# Editing a minibinder against a carboxymethylenebutenolidase homolog

Target, a carboxymethylenebutenolidase homolog from Mesangiospermae: MAELEQWLATQTLERVAKDIDTCAKWLMDEFAAAGISKKLGIIGFCFGGGRLIEALARDYDREYFGTGVCFYGTSVDPSLGSRIKAPVLFIAGDNDPLCPLSVLEEIEKKIEGSRLAIYLGRKHGFAHRPDSQEEDADAEDAFTAMRNWLHDALLVNDDSVL

Starting binder: SHLTITPTQIGRGLYRFTVDITPDDEDLADDSDEGDTRRRMREARAALPEVARIASAEFGSDENGPLFRIQKAVLSKNPQGNLRVDINVVAYN

The two are predicted to dock like this:
């Protein structure tokens, strides 16, 4: 039973990785066909945050992704940071046992141009499952930070000097 | 470490305190990756009480507690390569 469960978990991770890389290739082929020279952004929440970090590391040579936004990523491997060229915005609360801040601090330091936004008093999932007025305001702020980050990283590269 | 704190109002009742941290020679004695990470964490943690002190003086308190809250801290590298901590404070007017 434990071996089967481990094997199934491995298949899930490999399937997610393949799907991400295939979708990224398809989008970049469409960009090329349309004469678009822009890069992709990737956004991940929780489990998807760990998968986002892995995808950015796999993208070292392809450079399809221009940036990523990682909301309270679980199972983040901070050693992958040395293999990531794209800047990442990390968003997390400081009351989140599933996403230790020490892991995020380690990986953010390794990825050039990255930022770590820590929302004080916020728990796991605060941005996509807020359950109070203050949490709702912090979720809104976090999504605004994400939009500004993506805009600056992907859309304003020629105009950033202005 | 020397802290330079620059306040900016970025919205109604929303203030950003930019804390730039310049390490002393003693702060840089341990230049390993582990030592640098520990120093960064220590410096980031030290910025919060200083901003809280300034916010308390500026915004005050009432019978229900402080008339502000610290919303978030954003860690990044400033142009000199040192730690920058941007701390957002929400004032309740």

All structures and binding effects described here come from computational prediction, not laboratory measurement.

## Trial 1: aspartate 33 to glutamate, arginine 69 to tyrosine

These edits yield a binder predicted to grip the target far less firmly than the starting design. In binder helix 2, Glu33 trades a backbone hydrogen bond to target Lys109 for a salt bridge with Lys110, and sits near the like-charged Glu106. In strand 3, uncharged Tyr69 loses arginine's salt bridges to target Glu134 and Asp138. Either change could be responsible.

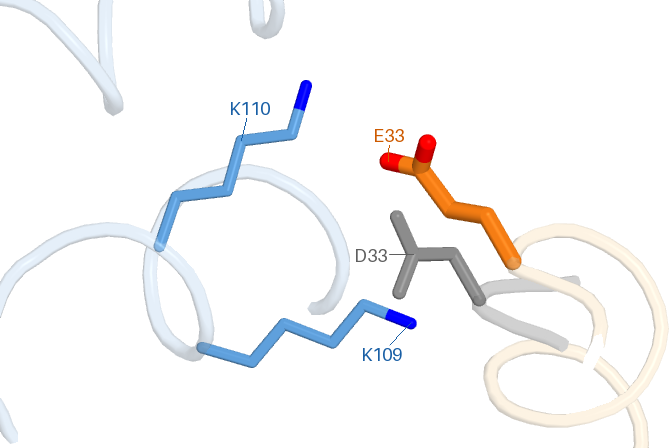
Aspartate 33 to glutamate near Lys109 and Lys110, with the old side chain gray, the new one orange and target residues blue. Throughout, dashed lines are the polar contacts of just the one model drawn; some don't hold up in repeat predictions, and the text doesn't count them.

## Trial 2: lysine 72 to leucine, leucine 75 to phenylalanine

The predicted binding call for these strand 3 edits is a large loss. Previously, Lys72 engages target Tyr119 and Asp141, while Leu75 pairs its backbone with target Leu116. The variant cannot be placed reliably, so its contacts offer no explanation.

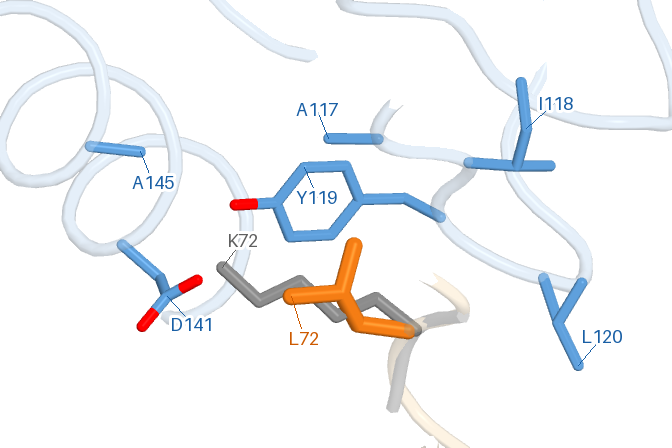
Lysine 72 to leucine near target Tyr119 and Asp141.

## Trial 3: arginine 69 to methionine

For this edit, the computed verdict is strongly unfavorable. The binder docks differently, with Met69 against target Ile20, Cys23, Ala24, Ile42 and Phe65. Arginine's salt bridges to target Glu134 and Asp138 therefore appear to anchor the original arrangement.

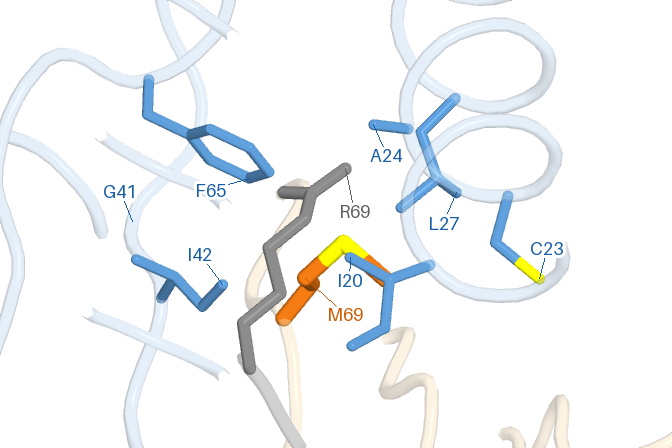
Arginine 69 to methionine near target Ile20, Ile42 and Phe65, with the old binder overlaid on the new pose.

## Trial 4: arginine 40 to phenylalanine, serine 76 to glutamate

This pair yields a much weaker predicted grip. Phe40, in helix 2, loses the salt bridge to target Glu108, and binder Asp36 loses its bridge to Lys109. On strand 3, Glu76 turns packing against target Arg115 into a salt bridge, which apparently cannot compensate.

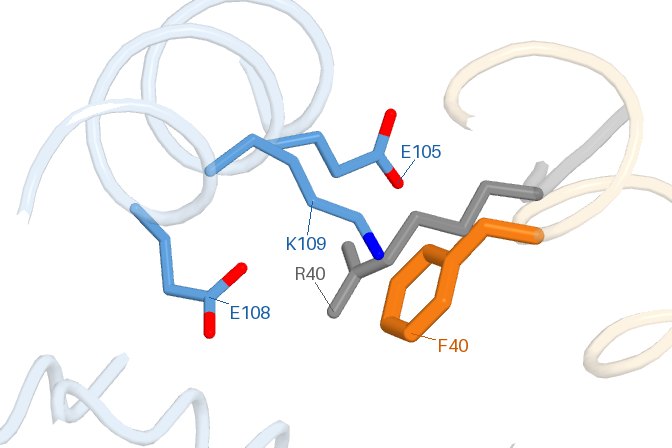
Arginine 40 to phenylalanine near target Glu105, Glu108 and Lys109.

## Trial 5: proline 49 to alanine

The predicted call for this edit is a large gain, and the variant becomes the working design. Neither residue makes steady target contact. Proline lacks a backbone amide hydrogen, so alanine may stabilize helix 2 and help indirectly. Elsewhere, binder Lys77 gains a salt bridge to target Glu112, while Lys72 loses its hydrogen bond to target Tyr119.

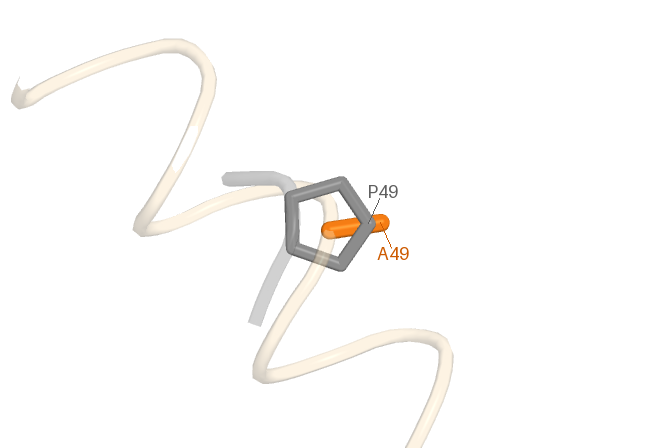
Proline 49 to alanine, with no target residue close enough to draw.

## Trial 6: alanine 73 to glutamine, valine 74 to methionine

Here the modelled verdict is unfavorable, and the working design stays. Gln73 keeps its backbone bond to target Ile118 and adds packing there, while Met74 rests on target Arg115 and Ala117 as valine does. Binder Lys72 regains its hydrogen bond but Lys77 loses its bridge, leaving no clear cause for the decline.

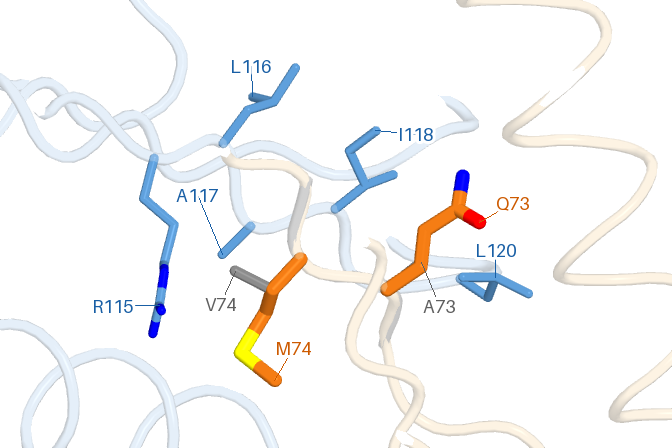
Alanine 73 to glutamine and valine 74 to methionine along target Arg115 to Ile118.

## Trial 7: glutamine 71 to leucine, alanine 73 to methionine

These edits yield a binder predicted to hold about as firmly as the working design, which is retained. Leu71 exchanges a hydrogen bond to target Asp138 for packing on Tyr119, and Met73 adds packing on target Ile118. Both keep their backbone bonds. Binder Lys72 recovers its hydrogen bond and Tyr92 loses one to target Glu134, so gains and losses may cancel.

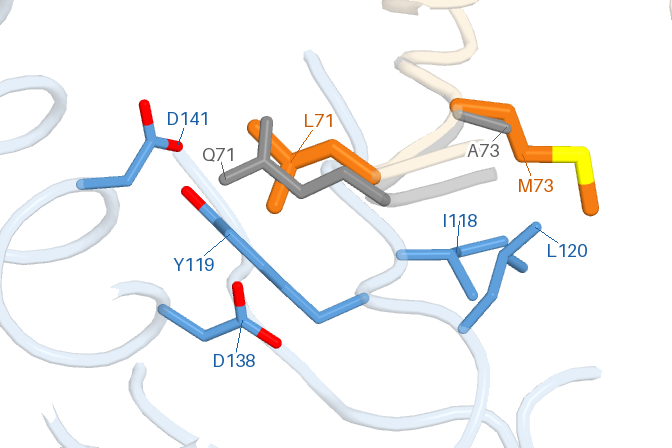
Glutamine 71 to leucine and alanine 73 to methionine near target Ile118, Tyr119 and Asp138.

## Trial 8: lysine 72 to serine

The computed call for this edit is a large loss. Ser72 still touches target Tyr119 but, being short and uncharged, cannot form the salt bridge to Asp141. Binder Lys77 also loses its bridge. New packing by binder Gln71 on those same Tyr119 and Asp141 side chains seems a poor substitute for the charge pair.

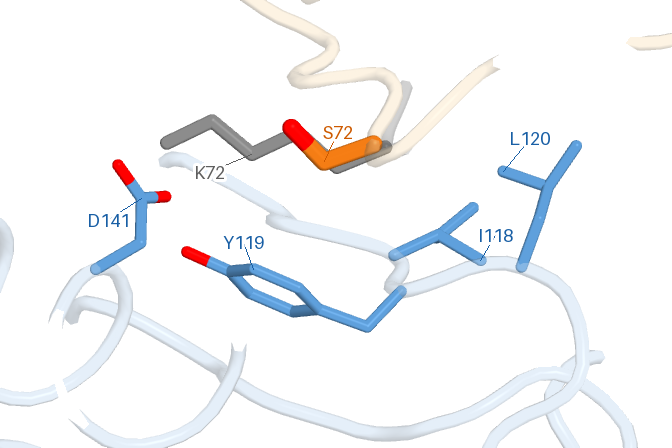
Lysine 72 to serine near target Tyr119 and Asp141.

## Trial 9: valine 74 to glutamate

The predicted verdict on this edit is neutral, and it is not adopted. Glu74 preserves packing on target Arg115 and Ala117 and adds a salt bridge to Arg115. Binder Arg16 now lies near that arginine, and their repulsion may offset the benefit.

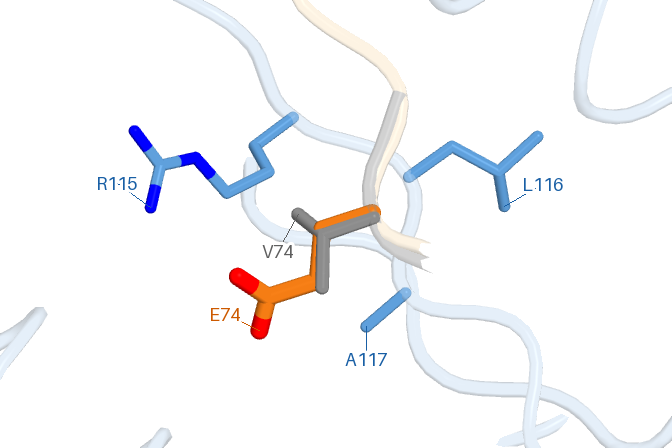
Valine 74 to glutamate near target Arg115 and Ala117.

## Trial 10: arginine 40 to tyrosine, serine 76 to proline

This pair is predicted to grip far less firmly than the working design. Tyr40 only grazes target Glu108, losing arginine's salt bridge and its packing on Lys109. Pro76, a poor fit for most strands, scarcely reaches target Arg115. Binder Asp36 and Lys77 also lose their bridges, and neither edit can be singled out.

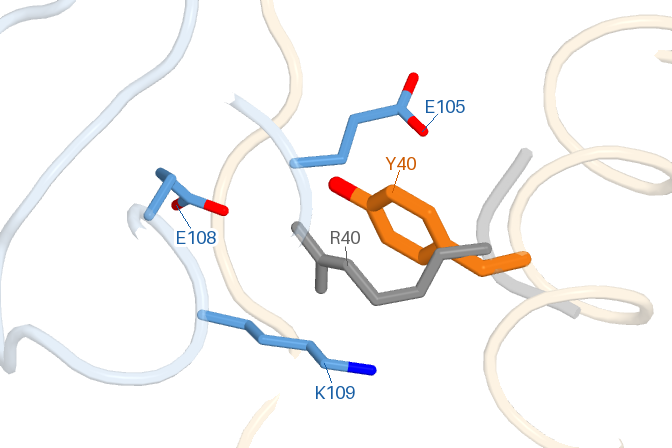
Arginine 40 to tyrosine near target Glu105, Glu108 and Lys109.

## Trial 11: threonine 37 to arginine, lysine 72 to serine

The modelled call is a large loss. In helix 2, Arg37 gives up threonine's hydrogen bond to target Lys109 and merely brushes Glu105. Ser72 loses target Tyr119 and Asp141, and contacts from binder Asp33, Ile70 and Val74 also lapse. Serine alone is costly in trial 8, so the arginine's share is unknown.

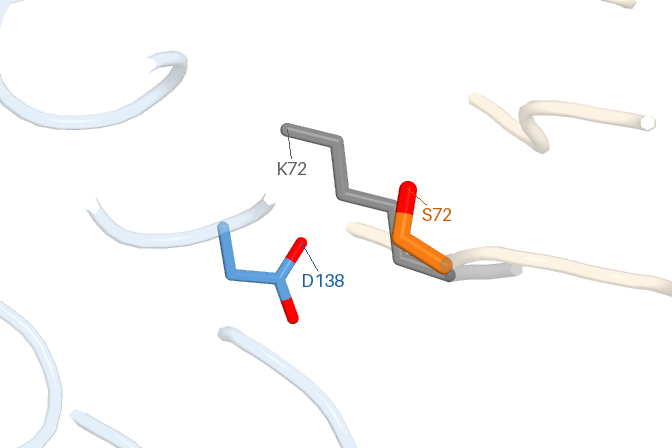
Lysine 72 to serine near target Asp138, with the old binder overlaid on the new pose.

## Trial 12: alanine 73 to valine, leucine 75 to valine

For these edits, the predicted verdict is strongly unfavorable. Both backbone bonds persist, and Val73 adds packing on target Leu120. The shorter Val75, however, loses leucine's packing on target Glu105 and Leu116, and binder Lys77 loses its bridge. Backbone pairing alone appears insufficient.

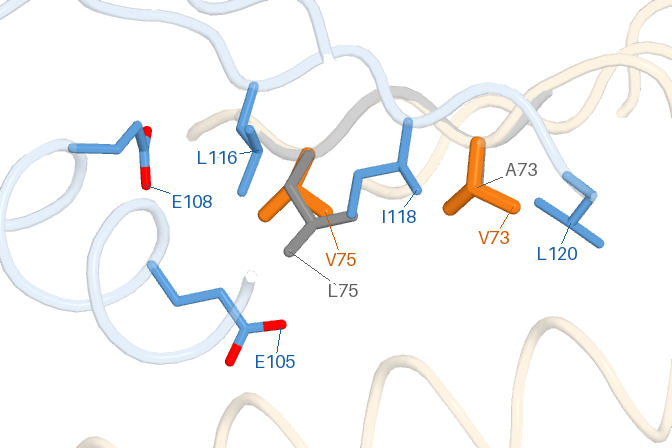
Alanine 73 and leucine 75 to valine near target Glu105, Leu116 and Leu120.

## Trial 13: alanine 44 to tyrosine, valine 74 to glutamate

These edits yield a firmer predicted grip, and both enter the working design. Tyr44 reaches from helix 2 to pack on target Ile118, where alanine makes no steady contact. Glu74 retains packing on target Arg115 and Ala117, without a salt bridge, while binder Ser76 loosens from Arg115. Because Glu74 alone is neutral in trial 9, the aromatic ring probably supplies the gain.

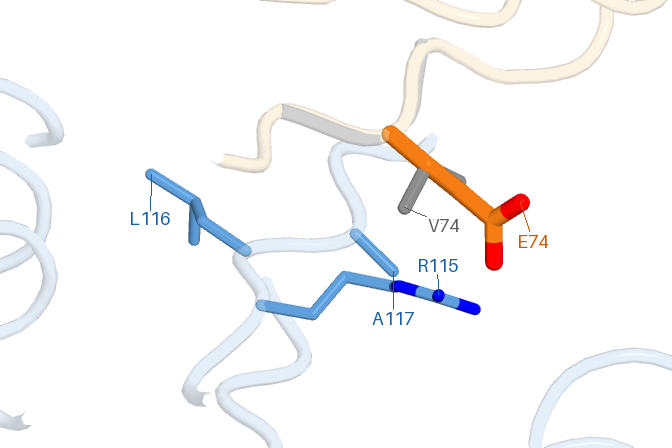
Valine 74 to glutamate beside target Arg115, Leu116 and Ala117.

## Trial 14: leucine 3 to methionine, valine 90 to isoleucine

The computed call is a gain, and both edits are carried forward. These positions, in binder strands 1 and 4, make no steady target contact before or after. Binder Arg40 loses its bridge to target Glu108, and Tyr92 its hydrogen bond to Glu134. Contacts do not explain the improvement, which might reflect packing within the binder.

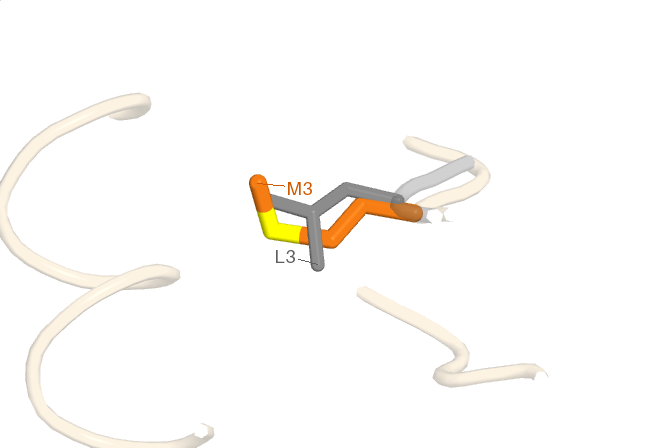
Leucine 3 to methionine, with no target residue close enough to draw.

## Trial 15: alanine 73 to phenylalanine, serine 76 to arginine

The predicted verdict on this pair is unfavorable. Phe73 adds packing on target Ile118 and Leu120, but binder Tyr44 shifts from Ile118 to target Glu105, suggesting that the rings compete for space. Arg76 packs against the like-charged target Arg115, where serine makes only marginal contact. Either effect may outweigh the restored bridge from binder Arg40 to target Glu108.

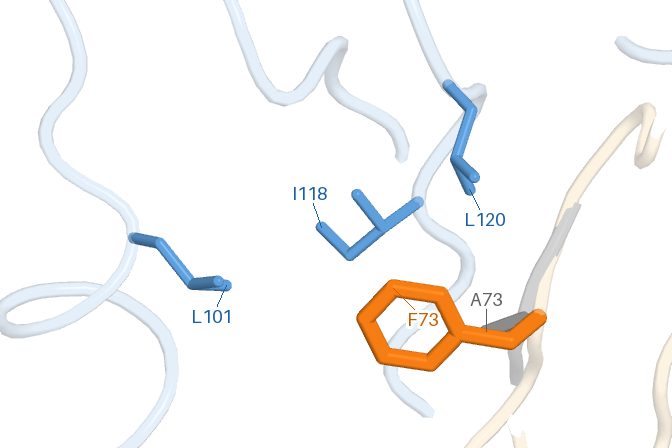
Alanine 73 to phenylalanine near target Leu101, Ile118 and Leu120.

## Trial 16: alanine 73 to threonine, leucine 75 to methionine

These edits yield a binder expected to grip less firmly than the working design. Thr73 keeps the backbone bond to target Ile118. Met75 retains leucine's contacts with target Leu116 and Ile118 and also reaches Glu105. With no contact lost, the cause is unclear.

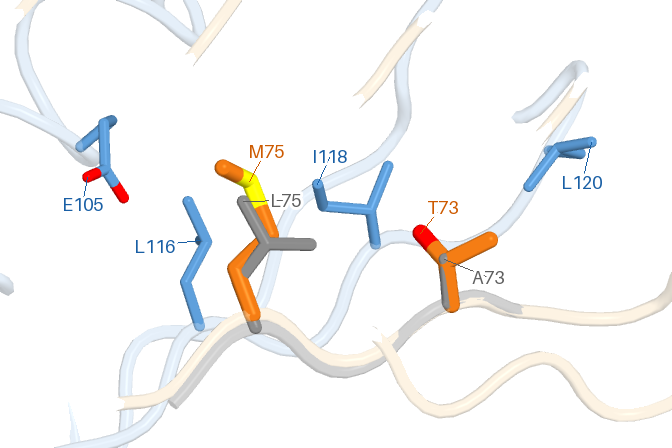
Alanine 73 to threonine and leucine 75 to methionine near target Glu105, Leu116 and Ile118.

## Trial 17: arginine 69 to lysine, alanine 73 to glutamate

The predicted call is a large loss. Lys69 stays near the like-charged target Arg122 but forms neither of arginine's bridges to Glu134 and Asp138, and binder Gln71 loses its hydrogen bond to Asp138. Glu73 keeps its backbone bond but sets a charge against hydrophobic target Leu120. Both edits plausibly contribute.

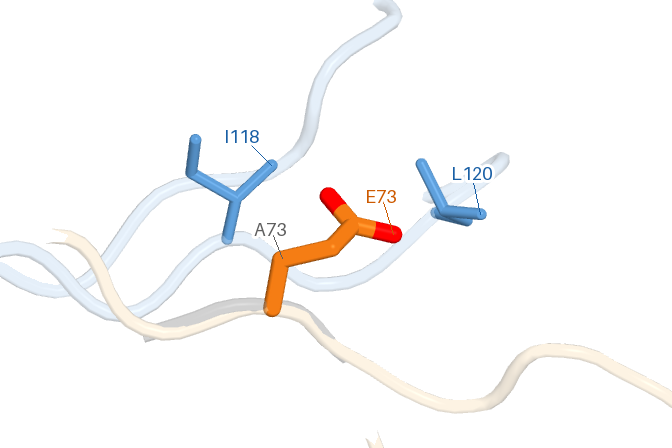
Alanine 73 to glutamate near target Ile118 and Leu120.

## The final design

The best design comes from trial 14 and carries Met3, Tyr44, Ala49, Glu74 and Ile90. It is predicted to bind far better than the starting binder, with a confidently modelled interface.

Final sequence: SHMTITPTQIGRGLYRFTVDITPDDEDLADDSDEGDTRRRMREYRAALAEVARIASAEFGSDENGPLFRIQKAELSKNPQGNLRVDINVIAYN

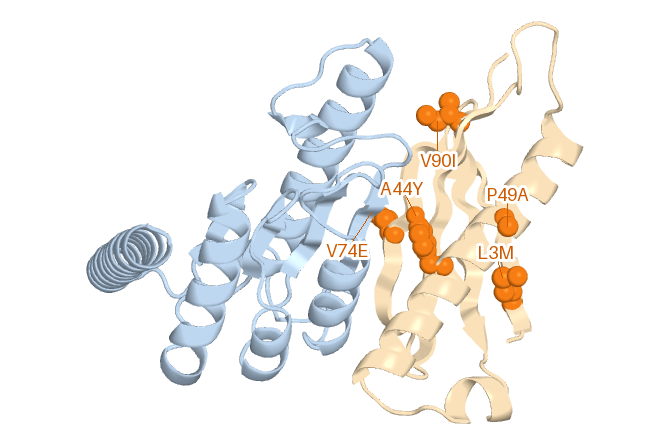
The final complex, with the target pale blue, the binder pale orange and side chains that differ from the start as orange spheres.

## What this target wants from a binder

The predictions favor a binder strand whose backbone at positions 71, 73 and 75 pairs with target Leu120, Ile118 and Leu116. Along it, they favor arginine at 69, whose forked guanidinium can span target Glu134 and Asp138, and lysine at 72 for target Asp141. Leucine suits 75, and Lys77 adds a bridge to target Glu112. Position 74 accepts valine or glutamate. No variant enlarging Ala73 improves, although all carry a second edit.

On helix 2, the predictions favor Asp33, Asp36 and Thr37 around target Lys109, Arg40 facing the acidic Glu105 and Glu108, and tyrosine at 44 over Ile118. Met41 packs near target Leu101, while Leu48 joins the strand's Ile70 on target Leu120. Away from the interface, alanine is preferred to proline at 49, and Met3 with Ile90 helps as a pair.

The predictions argue most clearly against replacing binder Arg69 or Lys72. On evidence from paired edits only, they also discourage aromatics at 40, a shorter side chain at 75, and glutamate, proline or arginine at 76.